Client: Which surface of the target does this nanobody cover? The target is a bacterial DUF4406 domain-containing protein: MRLYLAGPMTGYPDYNYPAFFAAADALRHAGYTILNPADIGLHPTWTWADYMRVGLDTLTTHAEAVAVLPGWEASRGARLEVRLARRLGLRVHTVFTWHALTPLFIPRRFTWSASAASVARILDSQ

The starting nanobody is: QVQLVETGGGLVQPGGSLRLSCTASGFDFSIKLMTWYRQAPGKQRELVAVIGSSGRFTNYTDSVRGRFTISRDNTKNMVYLQMNSLKPEDTAVYYCNVGTSSSWGQGTQVTVSS

Predicted structure:
Amino acid sequence: MRLYLAGPMTGYPDYNYPAFFAAADALRHAGYTILNPADIGLHPTWTWADYMRVGLDTLTTHAEAVAVLPGWEASRGARLEVRLARRLGLRVHTVFTWHALTPLFIPRRFTWSASAASVARILDSQ
Amino acid sequence: QVQLVETGGGLVQPGGSLRLSCTASGFDFSIKLMTWYRQAPGKQRELVAVIGSSGRFTNYTDSVRGRFTISRDNTKNMVYLQMNSLKPEDTAVYYCNVGTSSSWGQGTQVTVSS
């Protein structure tokens, strides 16, 4: 199941990339496929619209659902992505909730304890 | 593990054309943004072009806009750079890459000389 990550970047230390990569790692470990906007990298000549065009192209083409990071409600880009996702009928949940939903969406090749350990690491990093 | 193989470089006269190819493996190519970079002798590696995962989004550095075209084939795990109206300033080793990966291929040499 492909999850698109949405969250704030502008105004955060290191554009919040550490939080994006940590969320991606935890959810990939649970068995999800993660579409991570932090993988775009920094492009000094790009406008906000350029980053959004790439992100929206990925969201509309590949995403089956959206995982939101803390602080997404204050992010112009993340709010737009969530609004579009909801209009497309995609589920939108927090990273924590997606991890808790793992048994419903991921075939059982994992023990529940492995999934719980991943959630604990995310919570401890907050 | 990310593997990237660039081909299609060569010697060409000013005004000529070349088509570079990049074969990618070790990751889910169809969902990843791909880039072309180039590095001239004694210079830093610079961005040339970017293509989004669907191929619909593209962006170019100003010096190549209108002359170069990036494209991709997600069924073959390939990205391409069509280079037209080549100039001596385009002489460099060209590299493809994926997202923010630090894994690089050997590159392919493009030389534009009369």
């Amino acid at each position: 199941m492909r999850l698109y990550l949405a969250g704030p970047m502008t105004g955060y230390p290191d554009y919040n990339y550490p939080a994006f990569f940590a969320a991606a790692d935890a959810l990939r470990h649970a068995g999800y496929t993660i579409l991570n906007p932090a993988d775009i990298g920094l492009h000094p000549t790009w406008t906000w619209a350029d980053y959004m065009r790439v992100g929206l192209d990925t969201l509309t083409t590949h995403a089956e659902a959206v995982a939101v990071l803390p602080g997404w409600e204050a992010s112009r880009g993340a709010r737009l992505e969530v609004r579009l996702a909801r209009r497309l009928g995609l589920r939108v949940h927090t990273v924590f909730t997606w991890h808790a939903l793992t048994p419903l969406f991921i075939p059982r090749r994992f023990t529940w304890s492995a999934s719980a350990a991943s959630v604990a690491r995310i919570l401890d990093s907050q | 593990q990310v593997q990237l193989v660039e081909t299609g470089g060569g010697l060409v006269q000013p005004g000529g054309s070349l088509r570079l190819s990049c074969t990618a493996s070790g990751f889910d190519f169809s969902i990843k943004l791909m880039t072309w970079y180039r590095q001239a002798p004694g210079k830093q590696r610079e961005l040339v072009a970017v293509i989004g995962s669907s191929g619909r989004f593209t962006n170019y550095t100003d010096s190549v806009r209108g002359r170069f075209t990036i494209s991709r084939d997600n069924t073959k795990n390939m990205v391409y750079l069509q280079m037209n109206s080549l100039k001596p300033e385009d002489t460099a080793v060209y590299y493809c890459n994926v997202g923010t990966s630090s894994s690089w291929g050997q590159g392919t040499q493009v030389t534009v000389s009369s």

Consultant: A mostly helical face, with hydrophobic Ile40, Trp46 and Val54 among polar Asp39, Asp57 and His62, and Leu35 on an adjoining strand. Numbering is sequential along each chain, without an antibody scheme. All structures and outcomes here are computed, not measured.

Client: The first round is V50F+T100I. Binder Val50 in CDR2 touches target Trp46, while Thr100 in CDR3 meets Asp39 with a backbone hydrogen bond. How would the pair fare?

Consultant: Likely better, so it becomes the template, our best design so far. Phe50 reaches target Ile40, His43, Trp46 and Val54; Ile100 shifts to Phe21 and Gly41. Extra hydrophobic burial probably outweighs lost polar bonds, though neither swap can be credited alone.

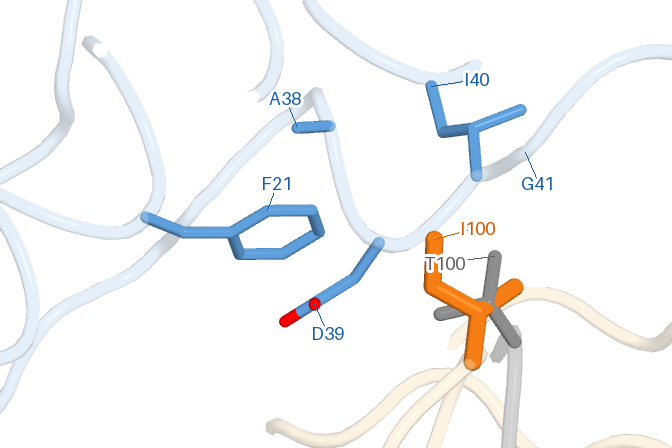
T100I near target Phe21, Asp39 and Gly41, with the old side chain gray, the new orange and target residues blue. Dashes in these pictures mark polar contacts in a single prediction; only those that persist from model to model count as bonds in the text.

Client: CDR2's Arg56 forms a salt bridge with target Asp57. Which binds tighter, R56H or the template?

Consultant: The template, by far, in the predictions. The variant finds no reliable pose, perhaps because shorter, mostly neutral histidine cannot sustain the bridge.

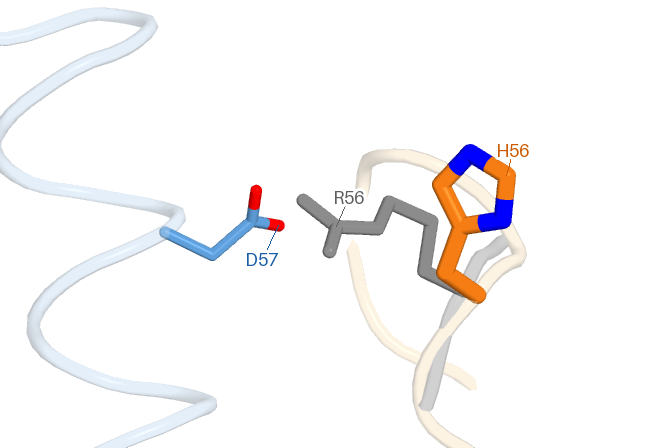
R56H laid onto the earlier pose, beside target Asp57.

Client: Ser53 in CDR2 hydrogen-bonds to target His62. Does S53K outperform the template?

Consultant: No, it is predicted to fall far behind, with no dependable placement. Lysine is probably too long here.

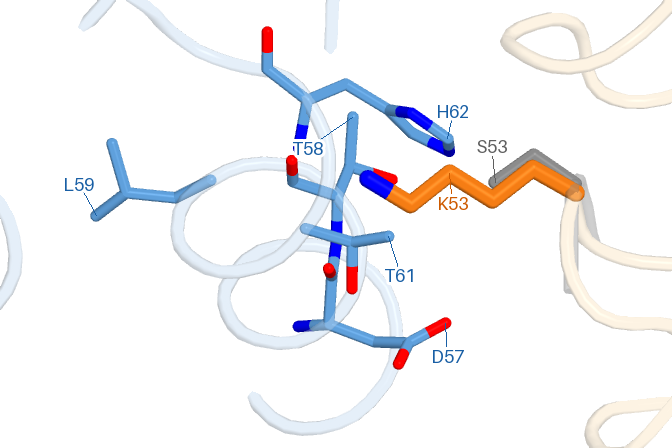
S53K overlaid on the earlier pose, near target Thr58 and His62.

Client: CDR2's Phe57 lies against target Arg53, Val54 and Asp57. True or false: F57D costs binding.

Consultant: True, heavily, as modelled, and no convincing complex emerges. The swap likely strips hydrophobic cover and sets a negative charge beside target Asp57.

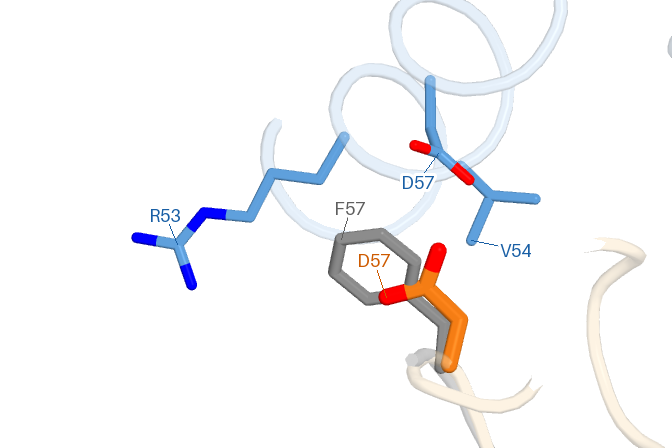
F57D superimposed on the earlier pose, by target Arg53, Val54 and Asp57.

Client: How would F50V+F57Y fare? Binder Phe50 covers target Ile40, His43, Trp46 and Val54, and Phe57 is as before.

Consultant: Likely far worse, without a trustworthy pose. Lost packing or the added hydroxyl could be responsible.

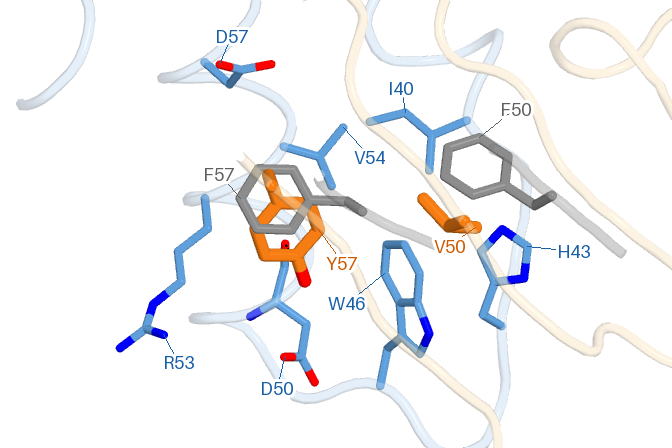
F50V+F57Y among target Ile40, Trp46, Arg53 and Val54.

Client: Binder Ser53 still bonds to target His62. Which binds tighter, S53T or the template?

Consultant: S53T, by a wide predicted margin, making it the template. Thr53 keeps that bond and both hydrogen-bonds to and rests against target Thr58. Its methyl plausibly fills a small gap while positioning the hydroxyl.

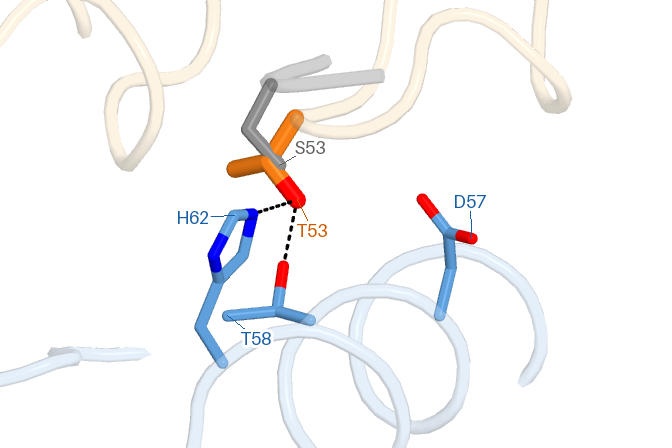
S53T beside target Thr58 and His62.

Client: Binder Phe57 now touches target Trp46, Asp50, Arg53 and Val54. Does F57W outperform it?

Consultant: No, it is expected to underperform. Trp57 trades target Trp46 and Asp50 for Asp57, and binder Thr53 loses its bond to target Thr58. The larger ring may nudge CDR2 out of place.

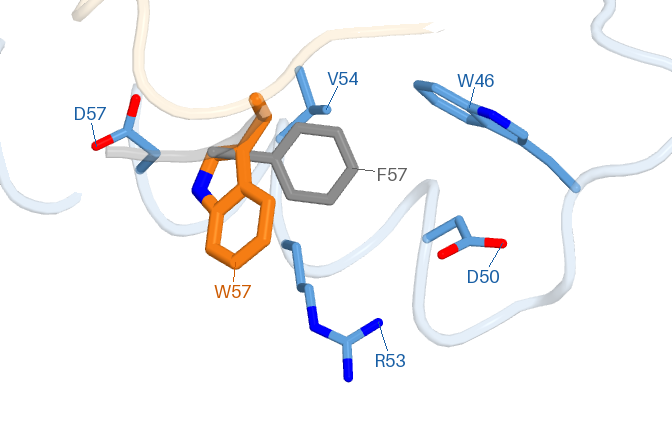
F57W near target Trp46, Arg53, Val54 and Asp57.

Client: Ile31 in CDR1 rests on target Leu35 and His62. True or false: I31V costs binding.

Consultant: True, and the predicted loss is large. Val31 keeps both partners, while binder Phe57 slips off target Trp46 and Asp50. Looser packing is possible, but the contacts hardly explain such a drop.

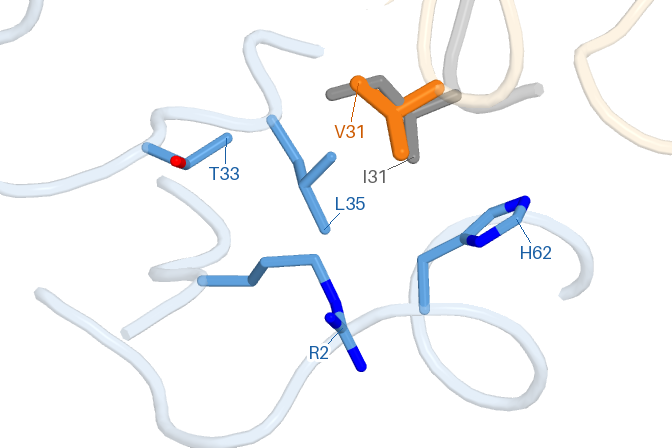
I31V against target Leu35 and His62.

Client: In this template, binder Arg56 only grazes target Asp57. How would R56H fare now?

Consultant: Likely worse. His56 makes no lasting contact with the target. Even a loosely placed arginine may supply useful attraction to that aspartate.

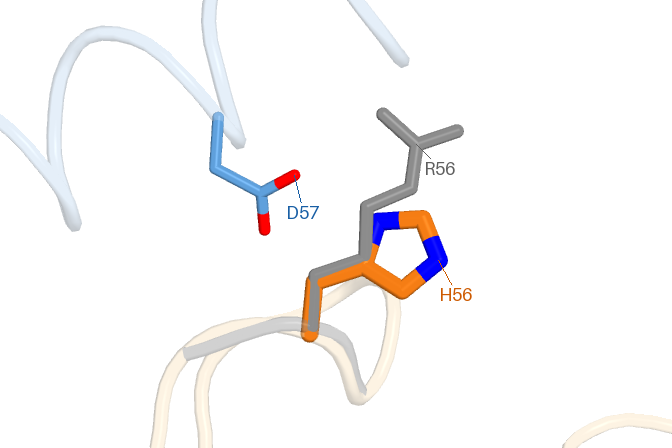
R56H near target Asp57.

Client: Binder Phe57 still spans target Trp46, Asp50, Arg53 and Val54. Which binds tighter, F57V or the template?

Consultant: F57V, by prediction, so it is the new template. Val57 sits on target Arg53, Val54 and Asp57. Tryptophan touches those too, so compact nonpolar shape probably matters more than the partners.

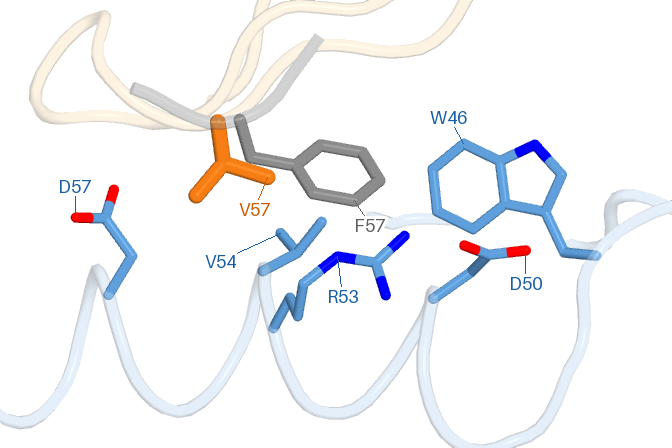
F57V by target Arg53, Val54 and Asp57.

Client: Does I31K, replacing the binder's contact with target Leu35 and His62, outperform the template?

Consultant: No, it is computed to do far worse and has no credible pose. A charge likely suits this hydrophobic spot poorly, especially near target Arg2.

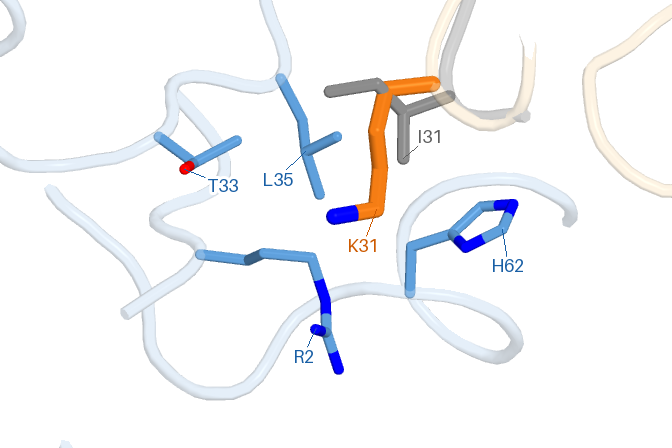
I31K placed on the earlier pose, near target Arg2, Leu35 and His62.

Client: CDR1's Leu33 touches target Asp39 and Ile40; binder Phe50 covers Ile40, Trp46 and Val54. True or false: L33T+F50T costs binding.

Consultant: True, in the model. Thr33 only brushes target Ile40 and Val54, and Thr50 retains just Trp46. New polar bonds elsewhere apparently cannot replace the hydrophobic cover.

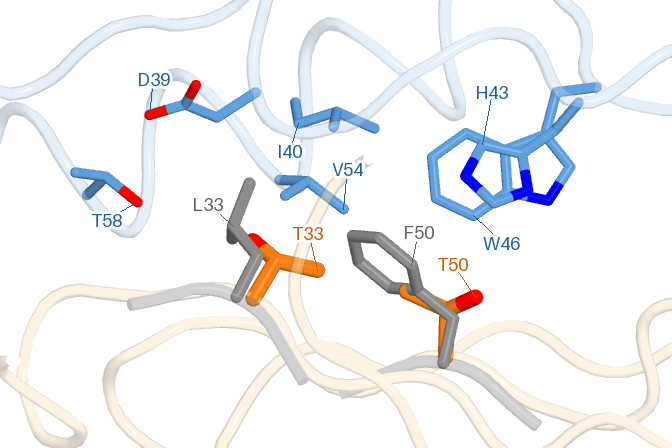
L33T+F50T facing target Ile40, Trp46 and Val54.

Client: How would L33I fare at that binder position, over target Asp39 and Ile40?

Consultant: Likely on par, so the template stays. Ile33 keeps both partners, as might be expected of an isomer. A salt bridge from binder Lys32 to target Asp39 brings no evident gain.

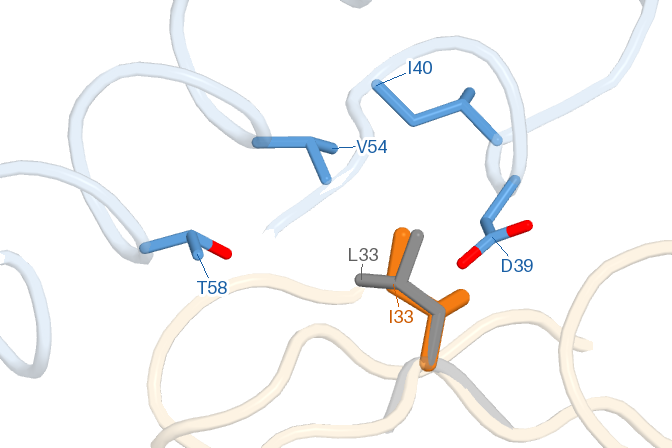
L33I next to target Asp39 and Ile40.

Client: Binder Thr53 nestles against target Thr58 and His62, hydrogen-bonding to both. Which binds tighter, T53H or the template?

Consultant: The template is predicted to win easily. His53 touches both but bonds only to Thr58, and hydrogen bonds from binder Ser54's backbone to target Asp57 and from Arg56 to target Thr61 disappear. The ring probably crowds the loop.

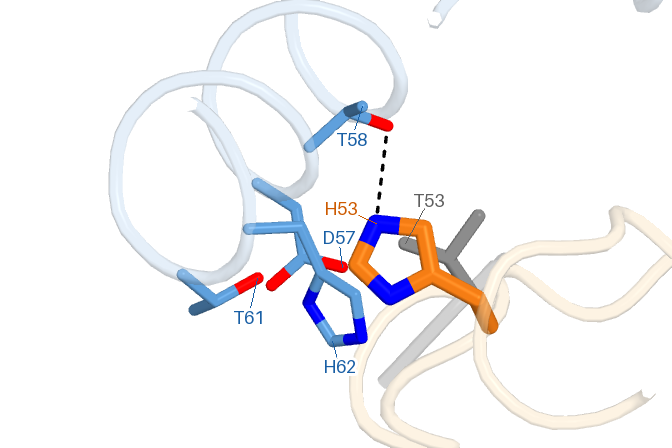
T53H by target Thr58, Thr61 and His62.

Client: CDR1's Lys32 sits near target Arg28, a like charge. Does K32Y outperform the template?

Consultant: No, its predicted binding is far weaker. Tyr32 skims target Arg28, Thr33 and Ile34, while binder Thr53 leaves target Thr58. Lysine's intermittent pairing with target Asp39 may outweigh the repulsion.

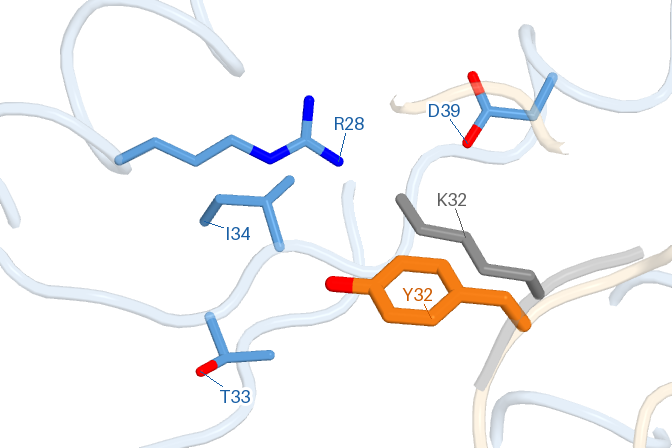
K32Y near target Arg28, Thr33 and Asp39.

Client: Binder Ile31 touches target Leu35 and His62, and Leu33 touches Asp39 and Ile40. True or false: I31Y+L33N costs binding.

Consultant: False; modelled binding holds about level, and the template stands. Tyr31 adds target Arg2 and Thr33, while Asn33 makes only glancing contacts. A gain may offset a loss, but neither is isolated.

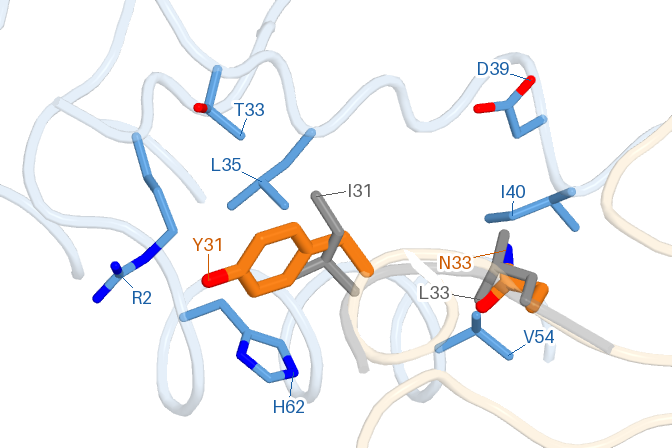
I31Y+L33N near target Arg2, Leu35, Ile40 and His62.

Client: How would F50M+N59R fare? Binder Phe50 covers target Ile40, Trp46 and Val54, and CDR2's Asn59 leans on Trp46.

Consultant: Likely far worse. Met50 exchanges target Val54 for His43. Arg59 gains a salt bridge to target Asp50 and a hydrogen bond to Thr45's backbone. Losing the rigid ring or accommodating arginine may cost more than those bonds return.

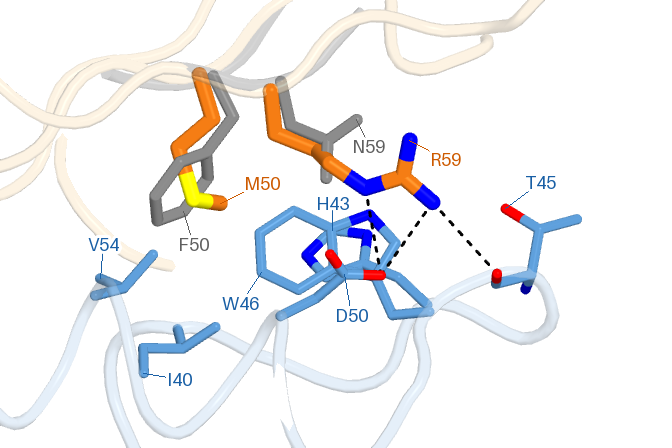
F50M+N59R around target Thr45, Trp46, Asp50 and Val54.

Client: Binder Asn59 remains against target Trp46. Which binds tighter, N59D or the template?

Consultant: The template, by a large computed margin. Asp59 keeps that contact and adds a hydrogen bond to it, but binder framework residue Leu47 loses target His43. Repulsion from nearby target Asp50 is a plausible cause.

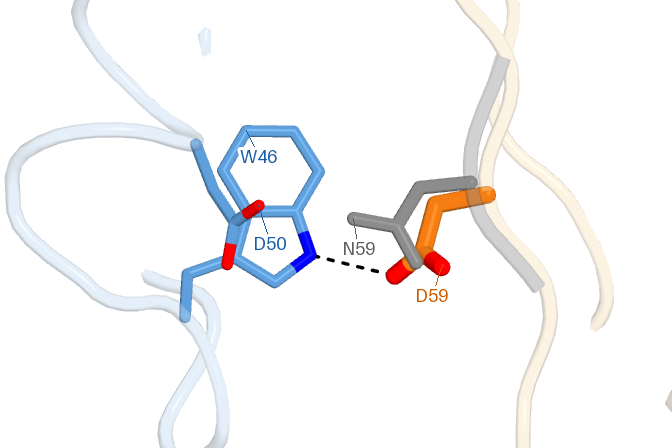
N59D beside target Trp46 and Asp50.

Client: Which design is best overall?

Consultant: V50F+S53T+F57V+T100I, predicted to bind far better than the start, with a confidently modelled interface: QVQLVETGGGLVQPGGSLRLSCTASGFDFSIKLMTWYRQAPGKQRELVAFIGTSGRVTNYTDSVRGRFTISRDNTKNMVYLQMNSLKPEDTAVYYCNVGISSSWGQGTQVTVSS

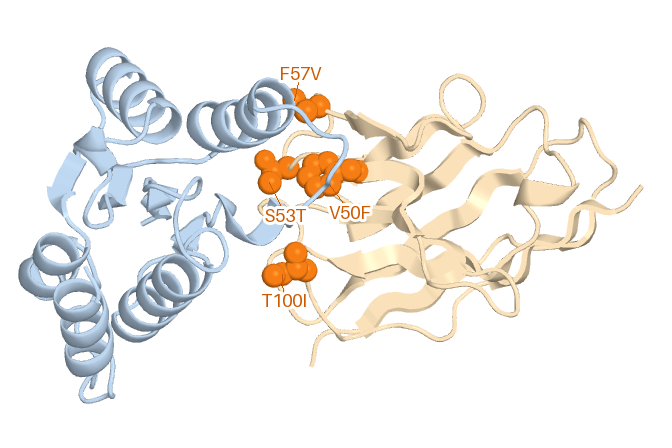
The final complex, with the target pale blue, the binder pale orange and side chains differing from the start as orange spheres.

Client: What does this target want from a binder?

Consultant: The predictions favor close hydrophobic packing with well-placed polar groups in CDR2. Binder Phe50 covers target Ile40, Trp46 and Val54, and Ile100 reaches Phe21, though their benefit is seen only together. Position 31 suits isoleucine against target Leu35, 33 takes leucine or isoleucine, and 57 prefers compact valine.

Along the target's helix, they favor binder Thr53 bonding to Thr58 and His62, with Ser54 and Arg56 engaging Asp57 and Thr61. Binder Lys32 and Asn59 are worth keeping. They disfavor long or bulky side chains at binder position 53, valine or lysine at 31, tyrosine at 32, histidine at 56, tryptophan at 57, and aspartate at 57 or 59, near the target's own acidic residues.